# Side-chain swaps in a minibinder against Pseudomonas DsbA

The target was the thiol:disulfide interchange protein DsbA from Pseudomonas.

Target sequence: MTIRKMWQCIAITFALQLLVVGYLAYERPSVSARASVERPTSDAVLFFWYGCGHCREVERIFRAESAEQKITALLKDGEHFLKIPAPLNPTWEMHARLYYALDHLKVSSDTHWYVMNLIQDKRLHNTSRLSGSLGEIAGYVNAHNPGVMTTGDKLAADMHNPKTDAEIRAAKQLVQAVGLRGVPAMLVNKQSLIELGNGVGYHEMLPAVLKLLSSSKEAPTSHSLTAATRP

Starting binder: MSEKFEDALADVAYAGSQPSTLILELKDGTVEIGDSALGPEYKDKIAAVFKKKFGDDIVSLKLIFNGEEIDLKPLIK

The two are predicted to dock like this:
């Protein structure tokens, strides 16, 4: 076994371990993401709204192209891919409250996808129509998330509890700091905002994100065994 | 907000990507204000949905986008 092949085996083993840890932490939002207005360092953020048709198309493409896996593979230790419901007006805020209520139950990403499709297929964009469907949403949650039991009334209550209020305040602060004017959008490396338009269509968003993440991962260059202090 | 106005808002939101506000005034003096998700590039679609729902009862329909008021009434007639 050459030294190069030995290093490749070591790197693959560490990368696989980091991916598993990153997937577990990402799939089950960390205590920081759920319990605190303080956010961990986040190097890929997808802003969305359940009622956004453009967001549905981006999510469909992301799911079909394994975007979560591809993005996560380019993240370093302690970096996260987050999805943030953008509360850009009172109606969008109510949908964001539902997102956080579901997130507290640790529902699957497939459950969030079902909810987006339900809202758009049944035109549940306004608050009263959404409220009337919380029972149906709870039924799906209970059937598809082992160990979870909720009701429409419990979802409604969780949408308005202090933890959700804090998460909404944090999301509002983030979208204001970013200057977010619409969704879908991705904030990469806390500084690059990728939005639809200006040559970025539905199919160009993921490649643009991966390109930015790949460039960040490669610079500055260092060997994994080097611990040299830099100026 | 009336159920009819809420249904009209839902019908225009299907492509929504940017926050806006719609203000509807009817002949009976009713004024409805609601959140929308469409920018001014969708003004013809908004006007068509509201014309279908409210018809000749519309006195005024305005889109508020980025602090600017856009009059949609000419697109209804």
């Amino acid at each position: 076994m050459t030294i190069r092949k030995m290093w490749q085996c070591i790197a693959i083993t560490f990368a696989l371990q980091l991916l598993v840890v990153g997937y577990l932490a990402y799939e089950r939002p960390s205590v920081s993401a759920r319990a605190s207005v303080e956010r961990p360092t986040s190097d890929a953020v997808l802003f969305f709204w359940y009622g956004c048709g453009h967001c549905r198309e981006v999510e469909r493409i992301f799911r079909a192209e394994s975007a979560e896996q591809k993005i996560t593979a380019l993240l370093k230790d302690g970096e996260h891919f987050l999805k943030i419901p953008a509360p850009l007006n009172p109606t969008w805020e109510m949908h964001a409250r539902l997102y956080y209520a579901l997130d507290h139950l640790k529902v699957s990403s497939d459950t969030h996808w079902y909810v987006m499709n339900l809202i758009q297929d049944k035109r549940l964009h306004n608050t009263s129509r959404l409220s009337g469907s919380l029972g149906e949403i709870a039924g799906y949650v209970n059937a598809h998330n082992p160990g979870v039991m909720t009701t429409g009334d419990k979802l409604a209550a969780d949408m308005h509890n202090p933890k959700t209020d804090a998460e909404i305040r944090a999301a509002k602060q983030l979208v204001q700091a970013v200057g977010l004017r619409g969704v879908p959008a991705m904030l990469v490396n806390k500084q690059s905002l990728i939005e639809l338009g200006n040559g970025v269509g539905y199919h160009e968003m993921l490649p643009a994100v991966l390109k930015l993440l790949s460039s960040s991962k490669e610079a500055p260059t260092s060997h994994s065994l080097t611990a040299a202090t830099r100026p | 907000m009336s159920e009819k106005f809420e249904d009209a808002l839902a019908d225009v939101a299907y492509a929504g990507s940017q926050p806006s506000t719609l203000i509807l005034e009817l002949k009976d003096g009713t004024v409805e204000i609601g959140d929308s998700a469409l920018g001014p590039e969708y003004k013809d679609k908004i006007a068509a949905v509201f014309k279908k729902k409210f018809g000749d009862d519309i006195v005024s329909l305005k889109l508020i986008f980025n602090g600017e008021e856009i009059d949609l009434k000419p697109l209804i007639k």

All structures and binding outcomes described here were computed, and none was measured.

## The binder's loops and second strand

The first round tested S17I in a binder loop, where Ser17 shared a backbone hydrogen bond with the target's Val183. The variant was predicted to engage the target less strongly than the starting design, and it could not be placed reliably. A bulky, branched side chain may hinder such close approach of two backbones.

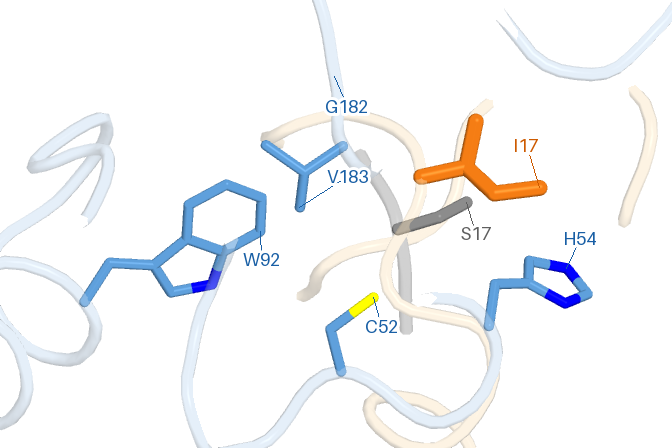
S17I near the target's His54, Gly182 and Val183, with the old side chain gray, the new one orange and target residues blue. The close-ups each come from a single predicted structure, whose polar contacts are dashed; the text counts only contacts that most of the models share.

Round 2 combined D7E/D35E/Y42H. Asp7 formed a salt bridge with the target's Arg129, and Tyr42 grazed its His54. Asp35, on the second strand, lay against target Asn89 and Thr91, hydrogen-bonding to the threonine's side chain and backbone. The predicted outcome against the starting design was a loss, with no dependable pose. Both acidic swaps preserved charge, so reach may have mattered, although no swap was isolated.

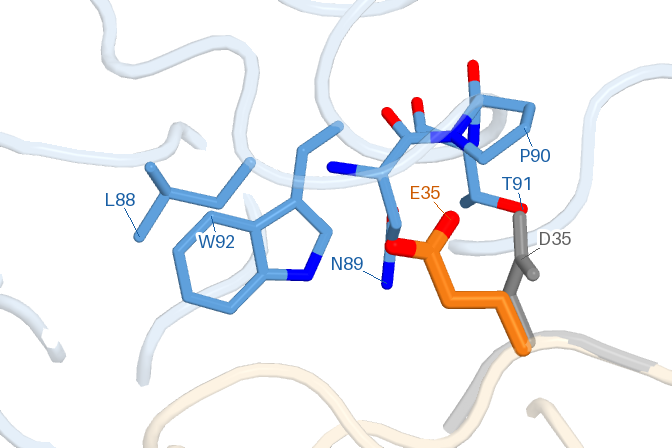
D35E laid onto the earlier design's pose, beside target Asn89, Pro90 and Thr91.

Round 3 introduced Y14N/A37S/N66Q. Tyr14, in the first helix, made a backbone hydrogen bond with target Gly53. Of the two loop residues, Ala37 rested against target Trp49 and Trp92, while Asn66 skirted Arg181. Predicted binding improved on the start, and this variant became the current lead. Asn14 kept the backbone bond and Gln66 remained peripheral. Ser37 added a hydrogen bond to Trp92, and the binder's Gly16 backbone gained one to Trp49. These bonds plausibly helped, but the swaps shared the credit.

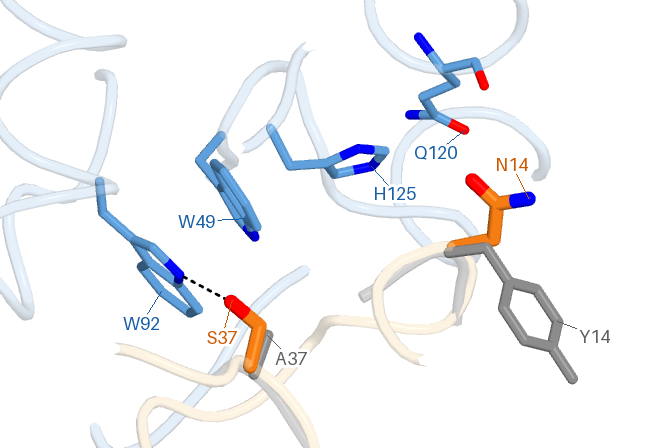
Y14N/A37S with target Trp49, Trp92, Gln120 and His125.

In round 4, P19A/Q66R replaced a loop proline nestled against target Leu88, Asn89 and Trp92, along with the glutamine near Arg181. The variant was predicted to engage the target far less strongly than the current lead, and no reliable complex emerged. Losing the ring may have loosened the loop and its packing, though the new arginine might also have repelled Arg181.

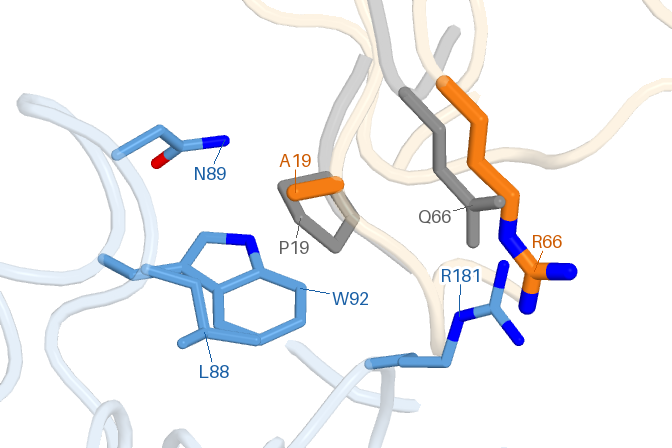
P19A/Q66R with target Leu88, Asn89, Trp92 and Arg181.

Round 5 paired Q18Y/K53F. Gln18 only brushed target Trp92, Arg181 and Gly182, and Lys53, in the second helix, had no lasting target contact. The modelled outcome was a gain, and both swaps entered the current lead. Tyr18 lay against Arg181 and Gly182, while Phe53 stayed off the interface. Elsewhere, the binder's Asp7 gained packing with target Arg123, Asn14 a hydrogen bond to His125, and Ala15 a backbone bond to His54. Binder Ala13 and Ser17 lost packing with His125 and His54, respectively. An aromatic ring suits the flat surfaces of arginine and glycine, making tyrosine the likelier, though unisolated, contributor.

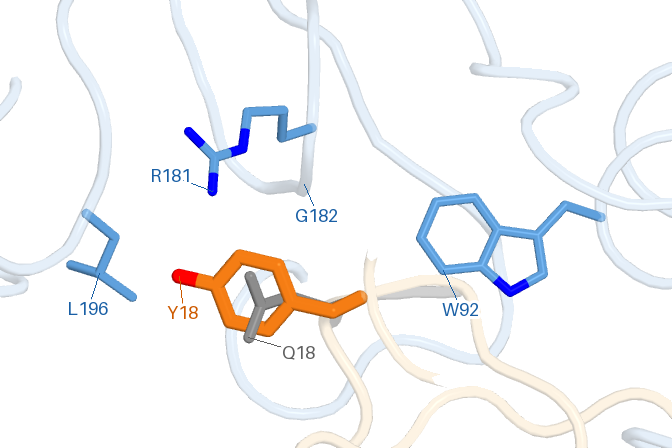
Q18Y with target Trp92, Arg181, Gly182 and Leu196.

Round 6 tested D35F alone, replacing the aspartate that lay along target Asn89, Pro90 and Thr91 and hydrogen-bonded to the last. Relative to the current lead, predicted binding deteriorated sharply, and the pose became uncertain. Phenylalanine probably brought too much bulk while offering Thr91 no acceptor.

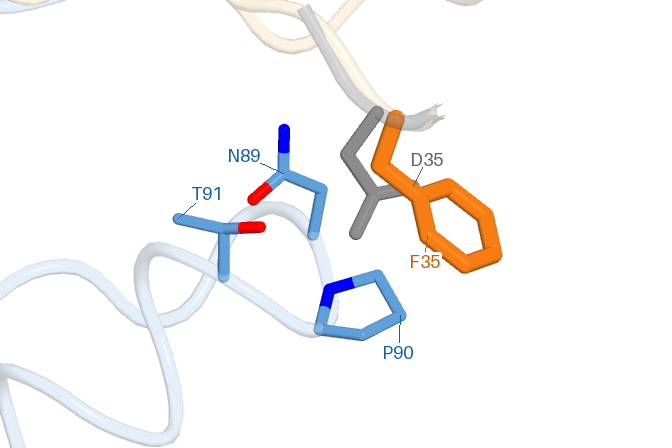
D35F laid onto the earlier design's pose, beside target Asn89, Pro90 and Thr91.

Round 7 combined E6D/Y18W/S36L. Glu6 hydrogen-bonded to target Asn126, Tyr18 covered Arg181 and Gly182, and the Ser36 backbone bonded to Asn89. The variant was expected to engage the target less strongly than the current lead. Trp18 and Leu36 preserved their predecessors' contacts, but Asp6 only grazed Asn126 and Arg129. The shorter acid may have fallen short of its partner, although the other swaps could also have contributed.

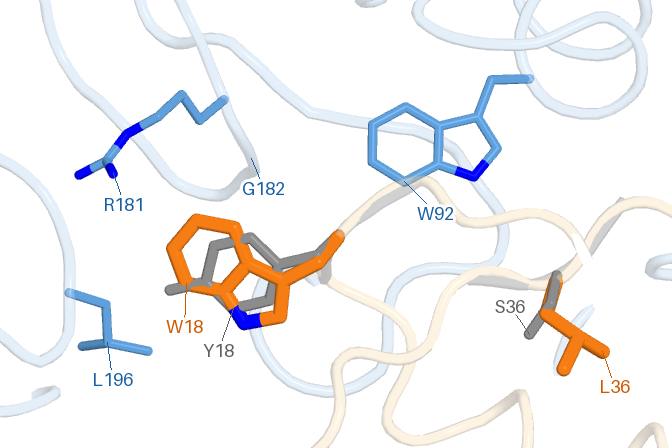
Y18W/S36L with target Trp92, Arg181, Gly182 and Leu196.

In round 8, D35M again replaced the aspartate bonded to target Thr91. The predicted outcome against the current lead was a large loss, without a credible pose. Methionine is flexible and slimmer than phenylalanine, which suggested that the missing carboxylate mattered as well as shape.

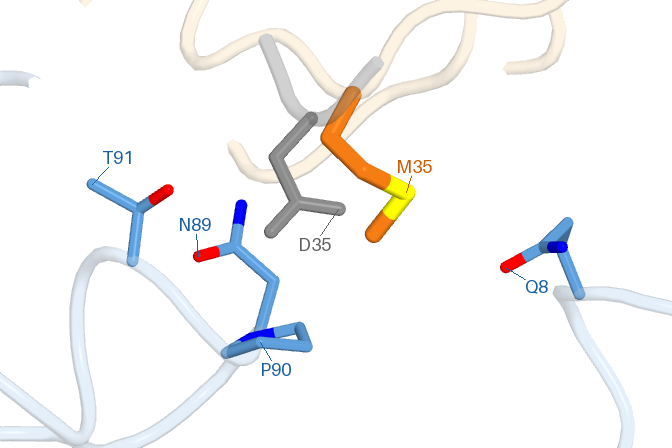
D35M with target Asn89, Pro90 and Thr91.

## The first helix and neighbouring contacts

Round 9 tested E3K/D35F. Glu3, at the start of the first helix, held target Arg129 through a salt bridge and a backbone hydrogen bond, while Asp35 held Thr91. Computed binding deteriorated greatly relative to the current lead, and the binder found no settled position. Lysine could have repelled Arg129, but D35F had been enough to cause a large loss alone.

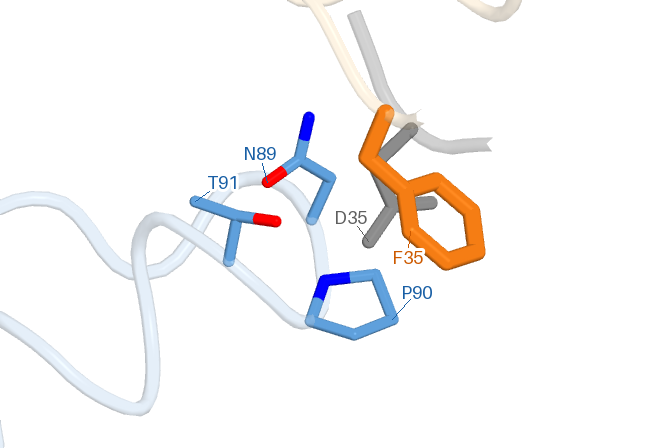
D35F with target Asn89, Pro90 and Thr91.

Round 10, E3R/S37R, replaced the same glutamate at target Arg129 and the serine that touched Trp49 and hydrogen-bonded to Trp92. The variant was predicted to engage the target much less strongly than the current lead, again without a trustworthy pose. Charge repulsion at Arg129 and crowding beside the tryptophans were both plausible causes.

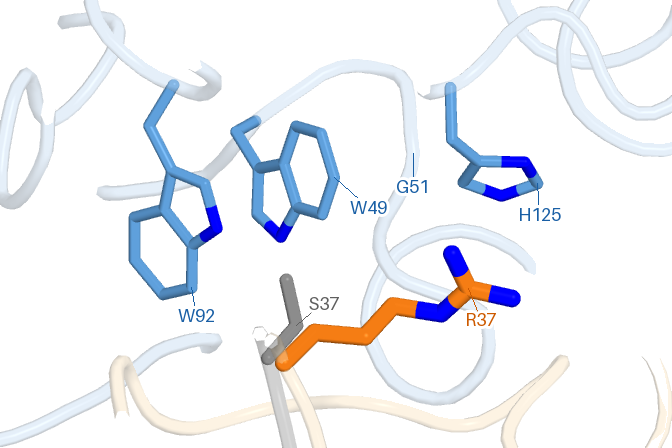
S37R with target Trp49, Gly51, Trp92 and His125.

Round 11 introduced A10L/S20A/S37A. Ala10 rested against target Arg123, Ser20 on the first strand grazed Asn89, and Ser37 bonded to Trp92. Against the current lead, the modelled outcome was a heavy loss. Leu10 reached both Arg123 and His125, and Ala20 stayed marginal, but Ala37 lacked the hydrogen bond and scarcely met either tryptophan. The binder's Ser36 lost its backbone bond to target Asn89. The backbone bond to target Gly53 passed from Asn14 to Ala15, which kept only packing with His54. The lost hydroxyl or the larger leucine may have unsettled this network.

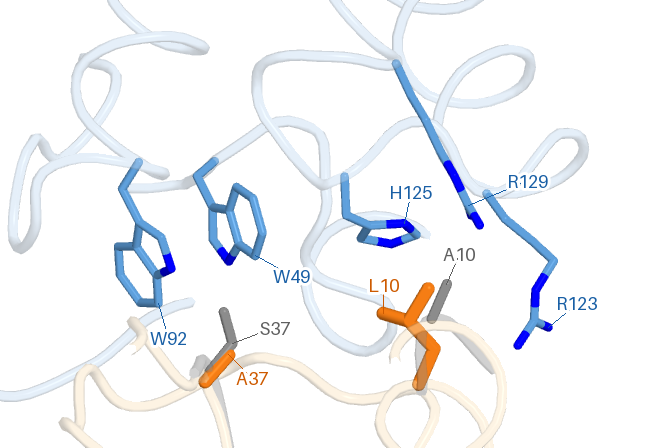
A10L/S37A with target Trp49, Trp92, Arg123, His125 and Arg129.

In round 12, P19F replaced the proline seated against target Leu88, Asn89 and Trp92. Predicted binding fell far below that of the current lead, and no reliable pose remained. Together with round 4, this suggested that proline's compact shape and backbone restraint mattered more than hydrophobicity alone.

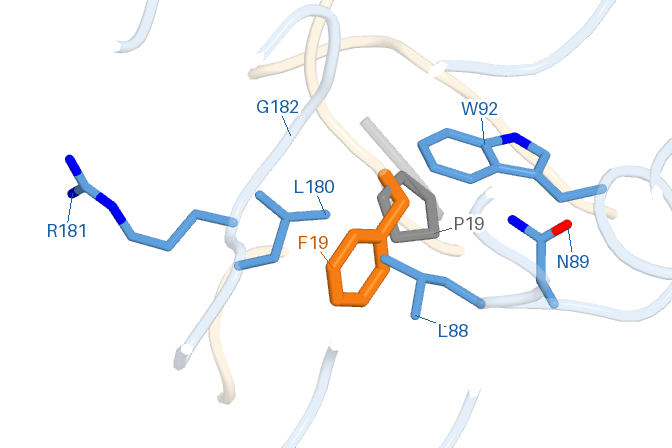
P19F with target Leu88, Asn89, Trp92 and Arg181.

Round 13 tested A13D at a helix position that lightly touched target Gly51 and His125. The variant was predicted to engage the target far more strongly than the current lead, which it replaced. Asp13 made only glancing contact with Trp49 and His125, and the binder's Ser37 lost its packing with Trp49. The contacts did not explain the gain.

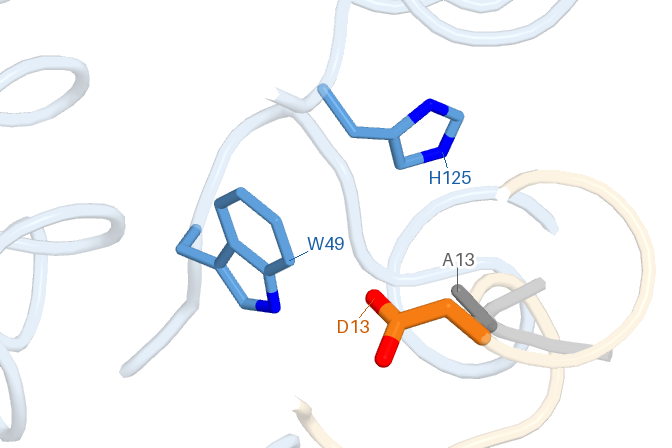
A13D with target Trp49 and His125, the old binder laid onto the new pose.

Round 14 combined A10S/A15L/D35V. Ala10 now lay against target Arg123 and His125, the Ala15 backbone bonded to His54, and Asp35 bonded to Thr91. The computed outcome against the current lead was a large loss, with the pose unresolved. Valine cannot reproduce the aspartate's hydrogen bonds, which could have been reason enough, so the two helix swaps could not be judged.

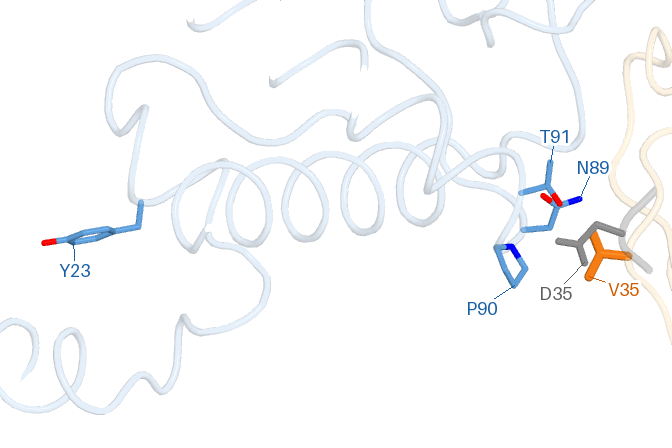
D35V with target Asn89, Pro90 and Thr91.

## The binder's termini and the helix face

Round 15 made the swap I76V near the C-terminus, where Ile76 had no persistent target contact. Predicted binding was essentially unchanged, and the current lead was retained. Val76 also stayed clear of the target, so removing one carbon presumably mattered little.

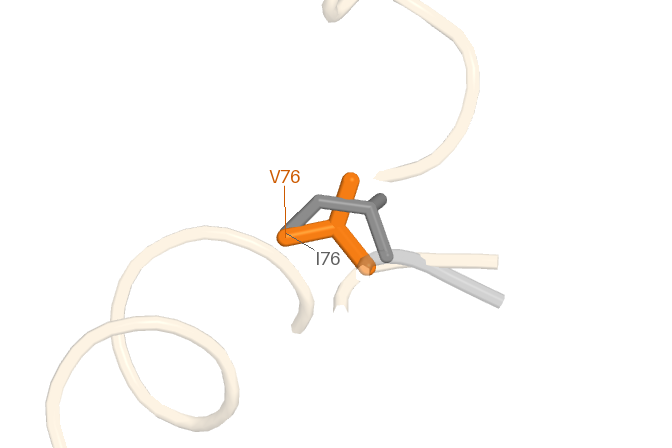
I76V, with no target residue close enough to be drawn.

Round 16 tested E3W, replacing a glutamate whose backbone still hydrogen-bonded to target Arg129. The variant was expected to engage the target less strongly than the current lead. The pose shifted, and Trp3 merely brushed Arg129. As with lysine and arginine here, removing negative charge near Arg129 may have been costly.

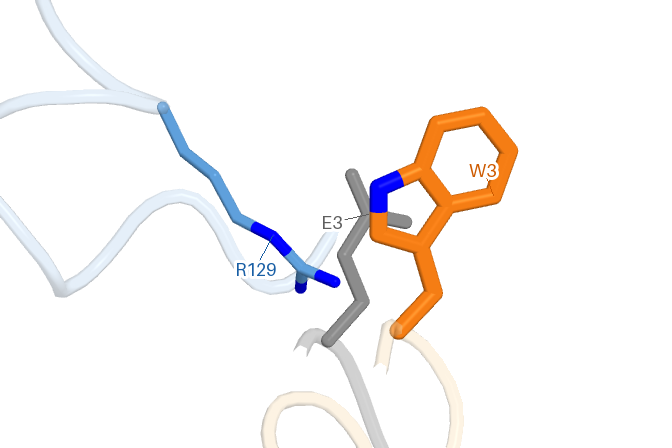
E3W with target Arg129.

In round 17, A15Q replaced the alanine whose backbone bonded to target His54. The predicted outcome was a gain, and the swap joined the current lead. Gln15 kept that bond and added no evident contact, leaving the improvement unexplained.

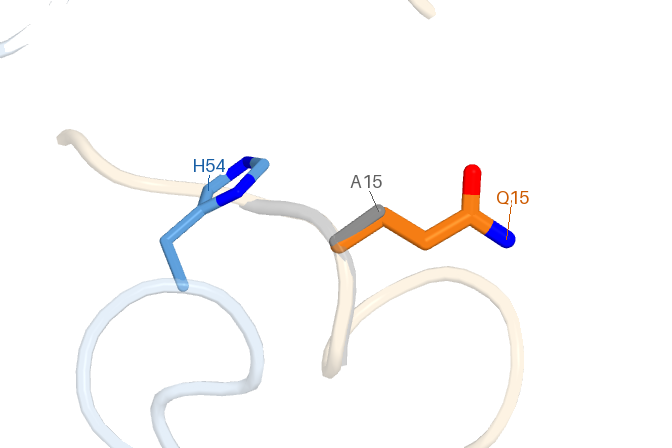
A15Q with target His54.

Round 18 tested D11Y, where Asp11 lay against target Arg123 and formed a salt bridge with it. Relative to the current lead, modelled binding deteriorated sharply. Tyr11 still touched Arg123, but the salt bridge was gone and the pose moved. The binder's Glu6 traded its side-chain bond to target Asn126 for a backbone one and gained a bond to Ser128, while Ala10 met Arg129. Glu3 lost its backbone bond to Arg129, and Asp7 its packing with Arg123. The charge pair had probably held the helix in register.

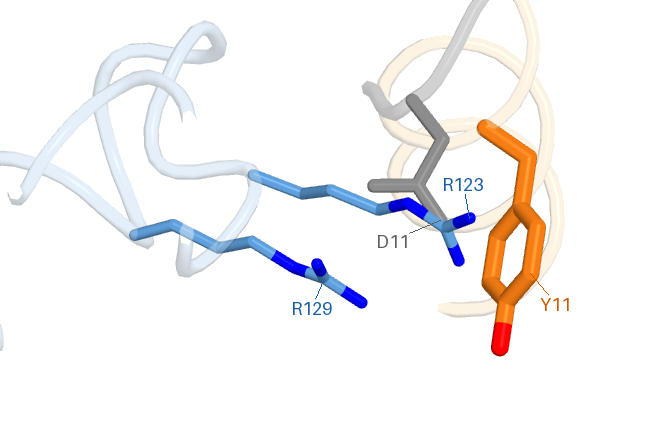
D11Y with target Arg123 and Arg129, the old binder laid onto the new pose.

## What the predictions favored at this interface

The best design came from round 17 and carried A13D/Y14N/A15Q/Q18Y/A37S/K53F/N66Q. It had a confidently modelled interface and was predicted to bind far better than the start.

Final binder: MSEKFEDALADVDNQGSYPSTLILELKDGTVEIGDSSLGPEYKDKIAAVFKKFFGDDIVSLKLIFQGEEIDLKPLIK

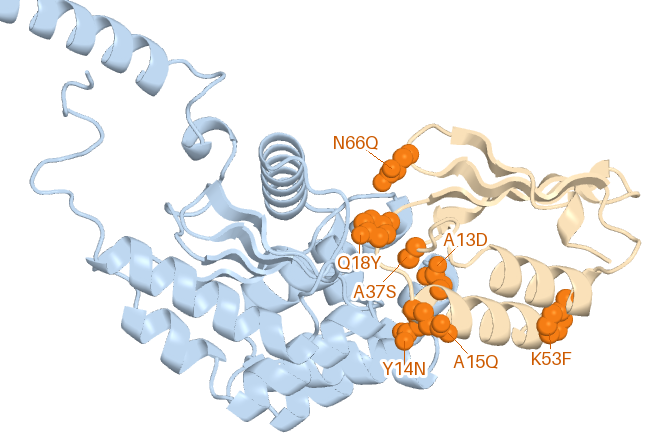
The final complex, with the target pale blue, the binder pale orange and side chains that differ from the start as orange spheres.

The predictions favored an acidic first helix facing the target's basic loop and helix. Binder Asp11 paired with target Arg123 and Asp7 with Arg129, while Glu3 held Arg129 through its backbone and Glu6 reached Asn126. Asp13 and Gln15 each helped in isolation, for reasons the contacts did not reveal. Asn14 bonded to target Gly53 and His125, beside a small Ala10.

In the following loop, the predictions favored Ser17 against target Val183, Tyr18 over Arg181 and Gly182, and Pro19 against Leu88, Asn89 and Trp92. The best-supported requirement was Asp35 at target Thr91, since every variant replacing it lost a reliable pose, even one carrying glutamate. Beside it, the Ser36 backbone held target Asn89, and a small hydroxyl-bearing residue at binder position 37 suited Trp92.

The clearest things to avoid were hydrophobic replacements for Asp35 and Asp11, and bulky residues at positions 3, 17 and 19. Positive charge at positions 3 and 37 and a shorter acid at position 6 also appeared unfavorable, although these were tested only alongside other swaps.